# Changing a minibinder against acyl carrier protein, step by step

The target is acyl carrier protein: MARTEAEIIAGLAEIVEEVTGIEPSEVTPEKSFVDDLDIDSLSMVEIAVQTEDRYGVEIPDEDLAKLRTVQDAVDYIQKIDQS

The starting binder is: SRHRRLLGYLPFLAGIQESLFESYIAALERGSSDAEPLARFLEREFDDLAALLDELERAFRDDPDAQRRIRETREGSEARRREFEAYRRAEAAQ

Predicted complex (target, then binder):
Amino acid sequence: MARTEAEIIAGLAEIVEEVTGIEPSEVTPEKSFVDDLDIDSLSMVEIAVQTEDRYGVEIPDEDLAKLRTVQDAVDYIQKIDQS
Amino acid sequence: SRHRRLLGYLPFLAGIQESLFESYIAALERGSSDAEPLARFLEREFDDLAALLDELERAFRDDPDAQRRIRETREGSEARRREFEAYRRAEAAQ
Repeated sequence: MARTEAEIIAGLAEIVEEVTGIEPSEVTPEKSFVDDLDIDSLSMVEIAVQTEDRYGVEIPDEDLAKLRTVQDAVDYIQKIDQS
Repeated sequence: SRHRRLLGYLPFLAGIQESLFESYIAALERGSSDAEPLARFLEREFDDLAALLDELERAFRDDPDAQRRIRETREGSEARRREFEAYRRAEAAQ
């Protein structure tokens, strides 16, 4: 069963909180991980690893570099989730 | 495994360091107040990557291909750090 956008955002927000302590309410679709949420590079990698585990996917490093905003990550997960 | 995935992300981490270093240089050239926060961020990034590389070296002790990837990443980061430190010394001399 495909996950909704809201479900994916909530899951990403939980992962971001676990890794960084950022409140889930701050993790909204338009936010940039680096520019708006101030997430450092190691935290981004840990978030990516936990995201891979949660959604059963692999995110190549070149794809991770392209995921600037929360919406970018949601779109990426939905694309894989529908495949 | 978590260590295998972290190993796979070494190019991303190296790319971030390179991008931050380029931004620091650009800020210095502009005389921007952004140079100092970028320098402090770079210092943390260098230390954090070095610590991760130490962890991965231990985790992949018996994997020659992984050791090569770790060594290449470390060499690139150390070269970048040496250049960064040279800029910092030049700033302090003024």

Nothing here is measured in a lab: every structure and every effect is a computational prediction.

## Step 1: Y9L

Y9, on the binder's first helix, lies against target V45, A48, V49, D61 and L64, and hydrogen-bonds to target E52 and the I59 backbone. The Y9L variant is predicted to bind far less tightly than the starting design.

No reliable bound arrangement emerges. Leucine is hydrophobic, but probably cannot cover this broad patch as a flat ring does. Y9 stays.

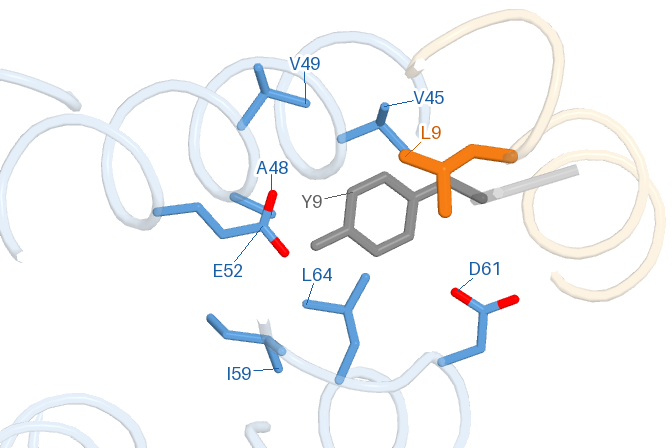
Y9L, with the old side chain gray, the new one orange, and target residues including V45, A48, V49 and L64 blue. Each close-up shows one of several predicted models, with close polar atoms joined by dashes; the text counts only contacts that most of the models share.

## Step 2: L13W

Binder L13, a turn further along, touches target S41 and V45. With L13W present, the binder's hold is expected to loosen sharply.

The variant cannot be placed on the target with any certainty. Tryptophan's rigid double ring may be too bulky so close to the target helix, and the change is dropped.

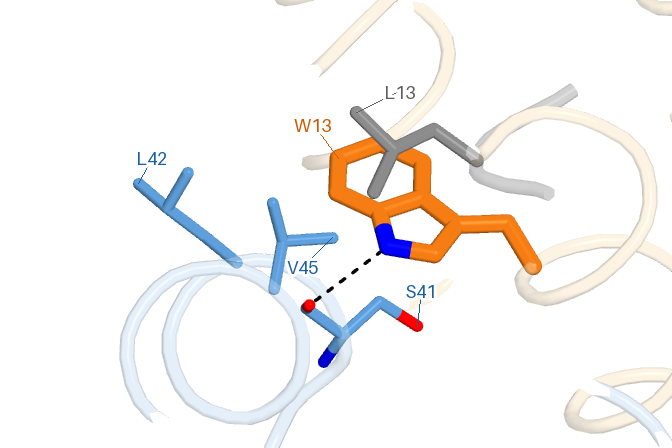
L13W beside target S41, L42 and V45.

## Step 3: Y9I

Isoleucine replaces the binder ring that reaches across target V45, A48, V49 and L64. The Y9I variant's predicted engagement with the target fades badly.

Again there is no convincing complex. Isoleucine is short and branches next to the backbone, so it likely lacks the reach and shape needed. Y9 remains.

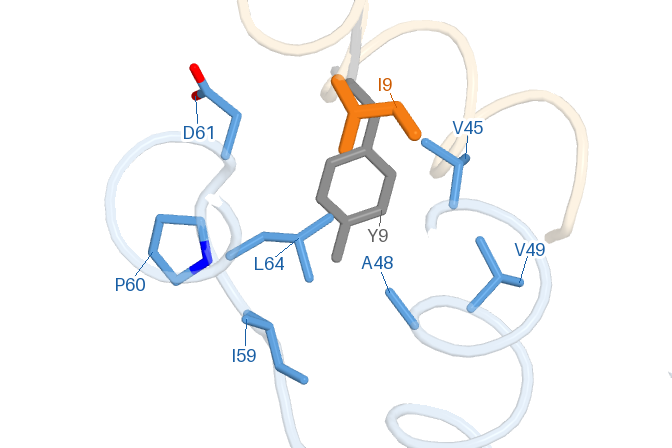
Y9I laid onto the earlier design's pose, with target residues including V45, A48, V49 and L64.

## Step 4: Y9W

Binder Y9, with its nonpolar contacts and hydrogen bonds to target E52 and I59, now becomes a larger aromatic. What Y9W does to modelled binding is reduce it greatly.

The binder's position is too uncertain to read contacts from. The site seems selective about size and shape, with tryptophan probably too wide. The starting design is still the best design so far.

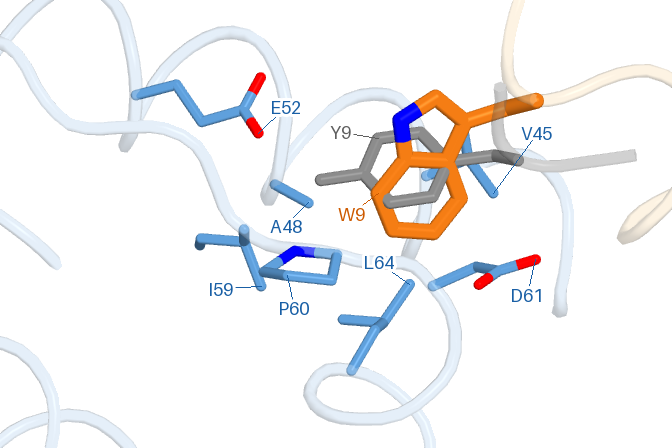
Y9W among target residues including V45, E52, I59 and L64.

## Step 5: F12A

Consider F12A, which removes a first-helix binder ring resting on target M44, V45, L64 and A65. It severely hurts predicted binding.

No dependable docking results. A methyl group cannot fill the space of a phenyl ring, so the change likely removes a hydrophobic anchor. F12 is kept.

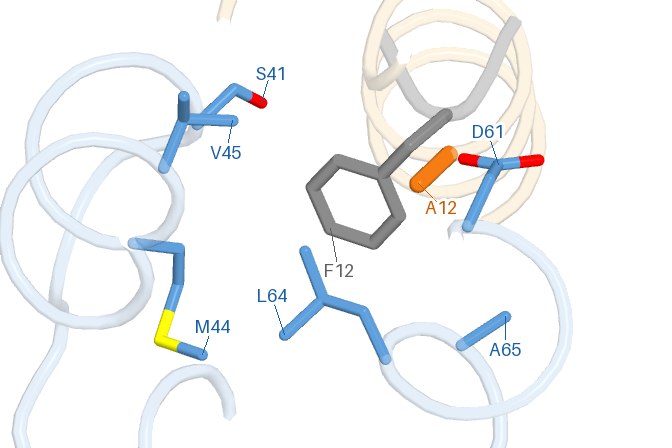
F12A facing target residues including M44, V45, L64 and A65.

## Step 6: L6Y and L13M

On the binder's first helix, L6 only grazes target V45 and V49, while L13 meets target S41 and V45. Checked in silico, L6Y with L13M looks like an upgrade.

Binder Y6 now sits against target V45 and V49, M13 adds target L42, and F12 gains target S41. Binder E45 also loses its close approach to the like-charged target D40. A larger ring and a flexible methionine plausibly fill out the interface, though neither can be credited alone. Both are carried forward.

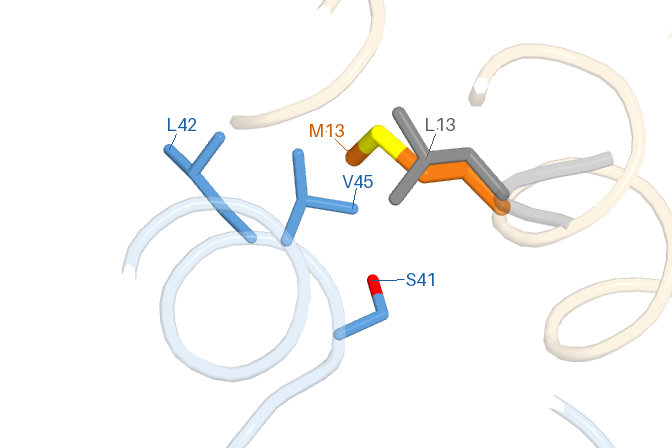
L13M with target S41, L42 and V45.

## Step 7: E45L

E45, on the binder's second helix, hydrogen-bonds to both the side chain and backbone of target S41. The E45L variant is predicted to bind far less tightly than the best design so far.

Binder L45 touches target S41 and L42 and has a backbone hydrogen bond to S41, but the binder docks differently. The carboxylate probably helps set the orientation through bonds that leucine's side chain cannot make. E45 stays.

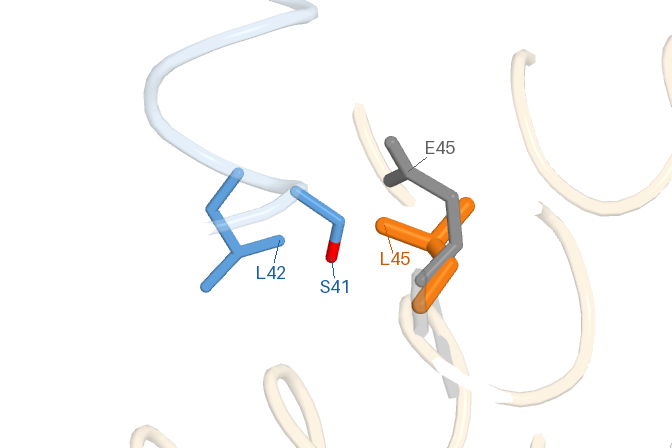
E45L near target S41 and L42, with the old binder laid onto the new pose.

## Step 8: E45K

This change reverses the charge of binder E45, the partner of target S41, next to the acidic target D40. With E45K present, the binder's hold is expected to loosen greatly.

No trustworthy complex forms. Lysine's charged amine cannot accept hydrogen bonds, which suggests that bonding to target S41 matters more than complementing the nearby charge. The change is discarded.

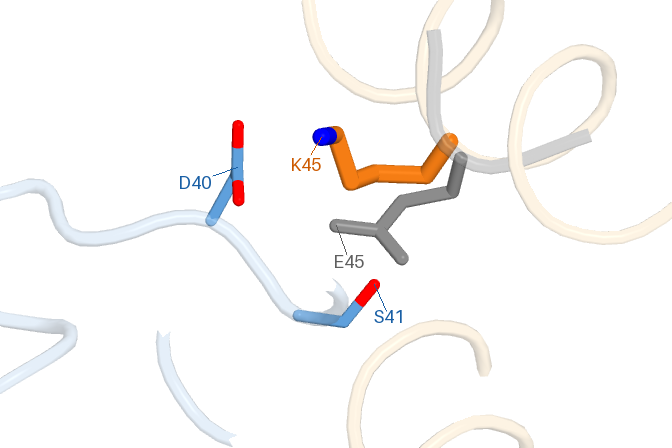
E45K beside target D40 and S41.

## Step 9: F12R and E45L

Binder F12 covers target S41, M44, V45, L64 and A65, and binder E45 bonds to target S41. With F12R and E45L together, predicted engagement fades steeply.

The binder shifts. Its R12 forms salt bridges with target E52 and D61 and bonds to the I59 backbone, while its L45 touches target S41. Binder I16 and S19 gain contacts, but Y6 loses target V45 and V49, and Y9 loses target A48. The new charge pairs apparently cannot compensate. E45L already fares poorly alone, so the share due to F12R is unclear. Neither is kept.

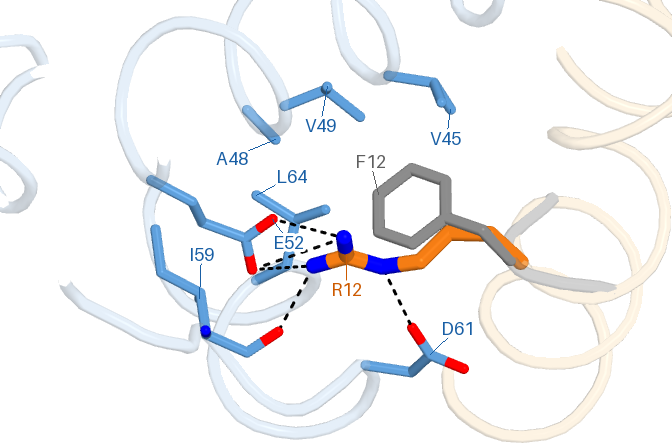
F12R with target residues including E52, I59 and D61, with the old binder laid onto the new pose.

## Step 10: R5L

In the best design so far, first-helix R5 leans on target V49 and forms a salt bridge with target D53. What R5L does to computed binding is reduce it.

Binder L5 still meets target V49, but the salt bridge is gone. Binder Y6 and Y9 both lose target V49, and Y9 also loses target A48. Arginine may tether this end of the helix and keep its neighbours seated, and it is retained.

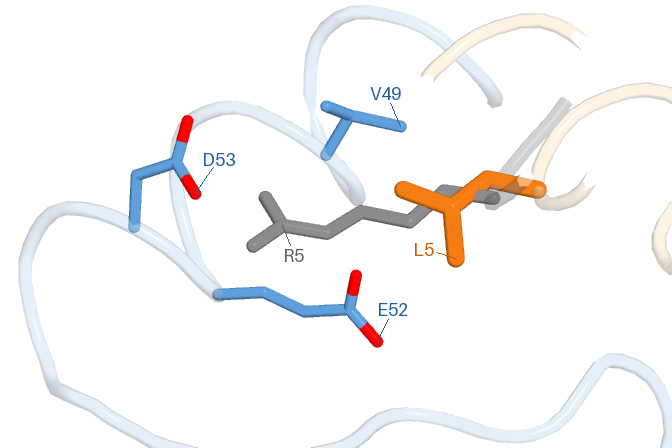
R5L near target V49, E52 and D53.

## Step 11: I16V

Take I16V, which trims one methyl group from a first-helix binder residue touching target S41. It helps predicted binding.

Binder V16 touches the same serine, so the contacts do not explain the gain. A smaller side chain might simply fit more comfortably. V16 joins Y6 and M13 in the best design so far.

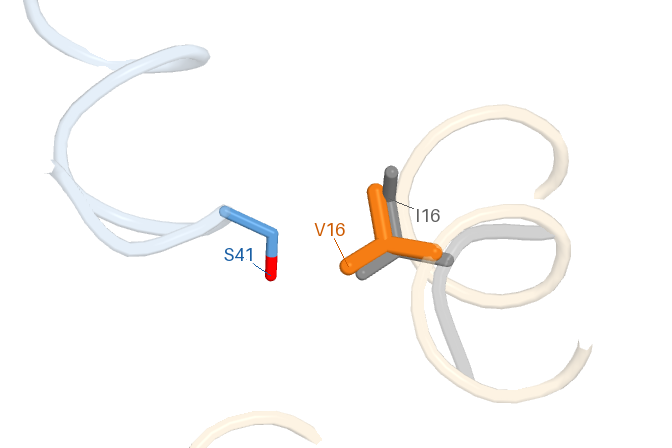
I16V against target S41.

## Step 12: Q94N

Q94, in the loop at the binder's very end, has no lasting contact with the target. Checked in silico, Q94N looks like a wash.

Binder N94 finds no steady partner either, as is reasonable for a swap between similar amides away from the interface. Q94 stays.

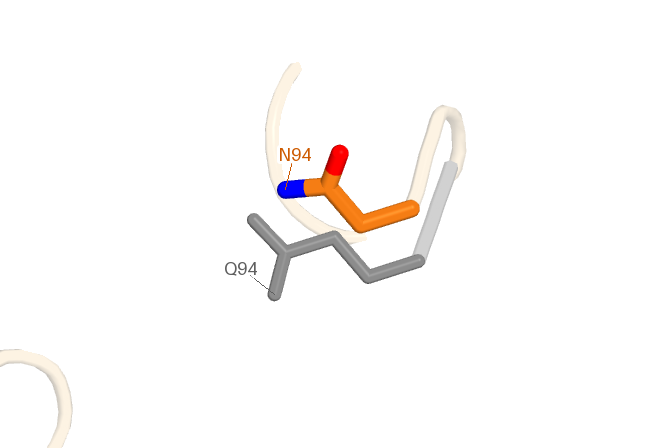
Q94N, with no target residue near enough to draw.

## Step 13: Y9W and F12L

Binder Y9 and F12 share target V45 and L64, with Y9 extending to target A48 and V49, and F12 to target M44 and A65. The variant carrying Y9W and F12L is predicted to bind far less tightly than the best design so far.

Its placement is unreliable. Shrinking one side chain might seem to make room for enlarging its neighbour, but F12L does not rescue Y9W. Both are dropped.

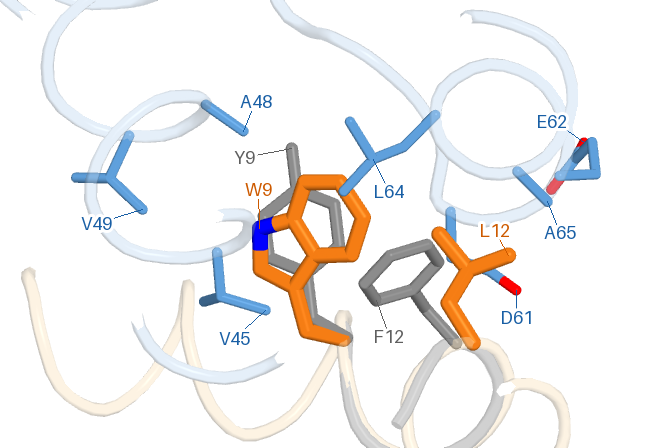
Y9W and F12L laid onto the earlier design's pose, with target residues including V45, V49, L64 and A65.

## Step 14: Y6R

Binder Y6 currently lies across target V45, E46 and V49 and hydrogen-bonds to E46. With Y6R present, the binder's hold is expected to stay about the same.

Binder R6 trades those contacts for a salt bridge with target E46. Charge pairing seems to offset the lost packing, suggesting that this position accepts either kind of chemistry. Y6 remains.

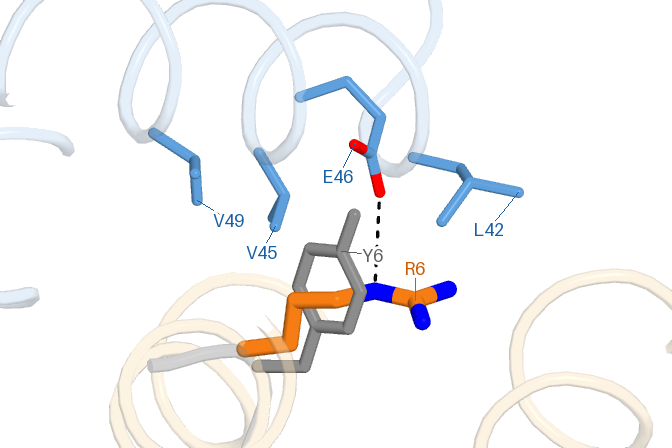
Y6R with target L42, V45, E46 and V49.

## Step 15: R5V

Binder R5 now pairs with target E52 and hydrogen-bonds to the target's I59 backbone. The R5V variant's predicted engagement fades.

Binder V5 only brushes target V45 and V49. Binder Y6 loses its packing against target E46, and Y9 loses target A48 and V49. On the second helix, F41 gains target V34 and D38, but E45 approaches the like-charged target D40. As with leucine, losing the long, charged tether probably unseats the first helix. R5 is kept.

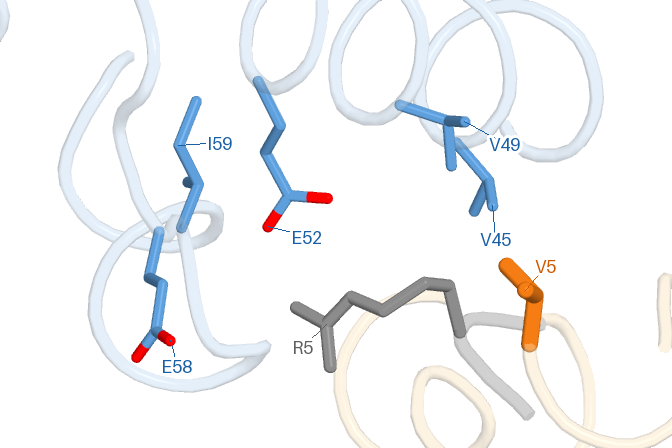
R5V among target residues including V45, V49, E52 and I59.

## Step 16: Y9F

Y9F removes the hydroxyl through which binder Y9 bonds to target E52 and I59. What it does to modelled binding is essentially nothing.

Binder F9 loses both hydrogen bonds but still contacts target V45, A48, V49, D61 and L64, and rests against E52. Set beside leucine, isoleucine and tryptophan, this suggests that the six-membered ring is the important feature. The best design so far keeps Y9.

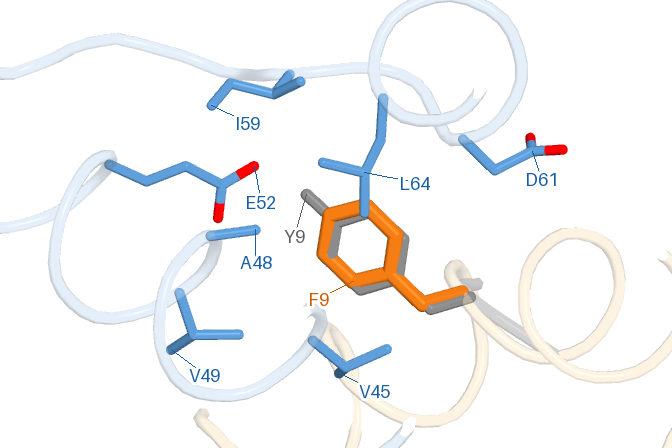
Y9F with target residues including V45, A48, E52, I59 and L64.

## Step 17: D48G

Now for D48G, which removes a second-helix binder side chain that touches target L42 and sits near the negatively charged target D40. It helps predicted binding.

Binder G48 hardly reaches target L42, but the like-charge pairing disappears. Binder R44 gains a salt bridge with target D38, E45 settles against target S41, and L52 meets target L42. Relieved repulsion, extra room or both may outweigh glycine's usual cost in a helix. G48 is carried forward.

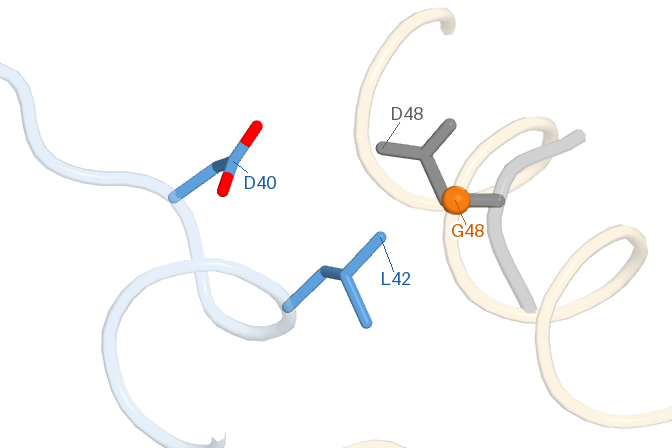
D48G beside target D40 and L42.

## Step 18: R5H

Binder R5 here touches target V49 and forms salt bridges with both target E52 and D53. Checked in silico, R5H looks like a major downgrade.

Binder H5 keeps target V49 and hydrogen-bonds to target E52, but both salt bridges vanish, and binder Y6 and Y9 lose target V49. Shorter and mostly neutral, histidine is probably a poor tether, though the contacts do not fully explain the size of the drop. R5 stays.

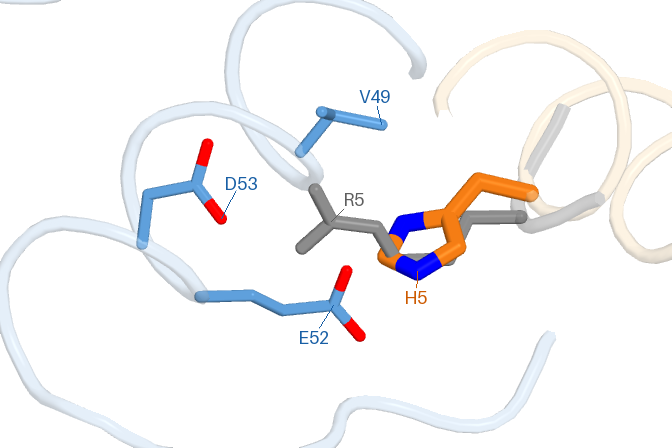
R5H near target V49, E52 and D53.

## What this target wants from a binder

The best design overall carries L6Y, L13M, I16V and D48G. Its interface is modelled with confidence, and it is predicted to bind far better than the start.

Its sequence is: SRHRRYLGYLPFMAGVQESLFESYIAALERGSSDAEPLARFLEREFDGLAALLDELERAFRDDPDAQRRIRETREGSEARRREFEAYRRAEAAQ

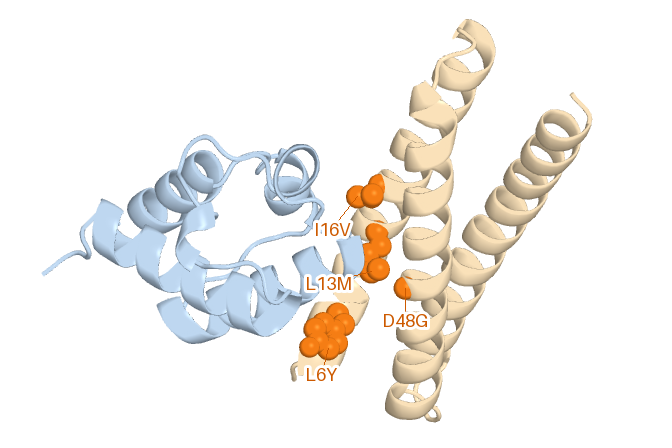
The final complex, with the target pale blue, the binder pale orange, and side chains that differ from the start as orange spheres.

The predictions favor a first helix that lays aromatic rings over the target's hydrophobic patch of M44, V45, A48, V49 and L64: tyrosine or phenylalanine at binder position 9, and phenylalanine at 12. Near target S41, they favor modest nonpolar side chains, valine at binder position 16 and methionine at 13, the latter tested only alongside L6Y. Binder position 6 takes tyrosine or arginine about equally well.

Around that core, the predictions favor specific polar partners: binder R5 reaching the acidic target E52 and D53, and binder E45 hydrogen-bonding to target S41. They prefer glycine to aspartate at binder position 48, where the swap comes with binder R44 reaching target D38 and binder L52 reaching target L42.

On the binder, they argue against leucine, isoleucine or tryptophan at 9, alanine at 12, tryptophan at 13, shorter uncharged residues at 5, and leucine or lysine at 45. Although the target is acidic, none of the added positive charges improves predicted binding, so shape and well-placed partners appear to count for more than overall charge.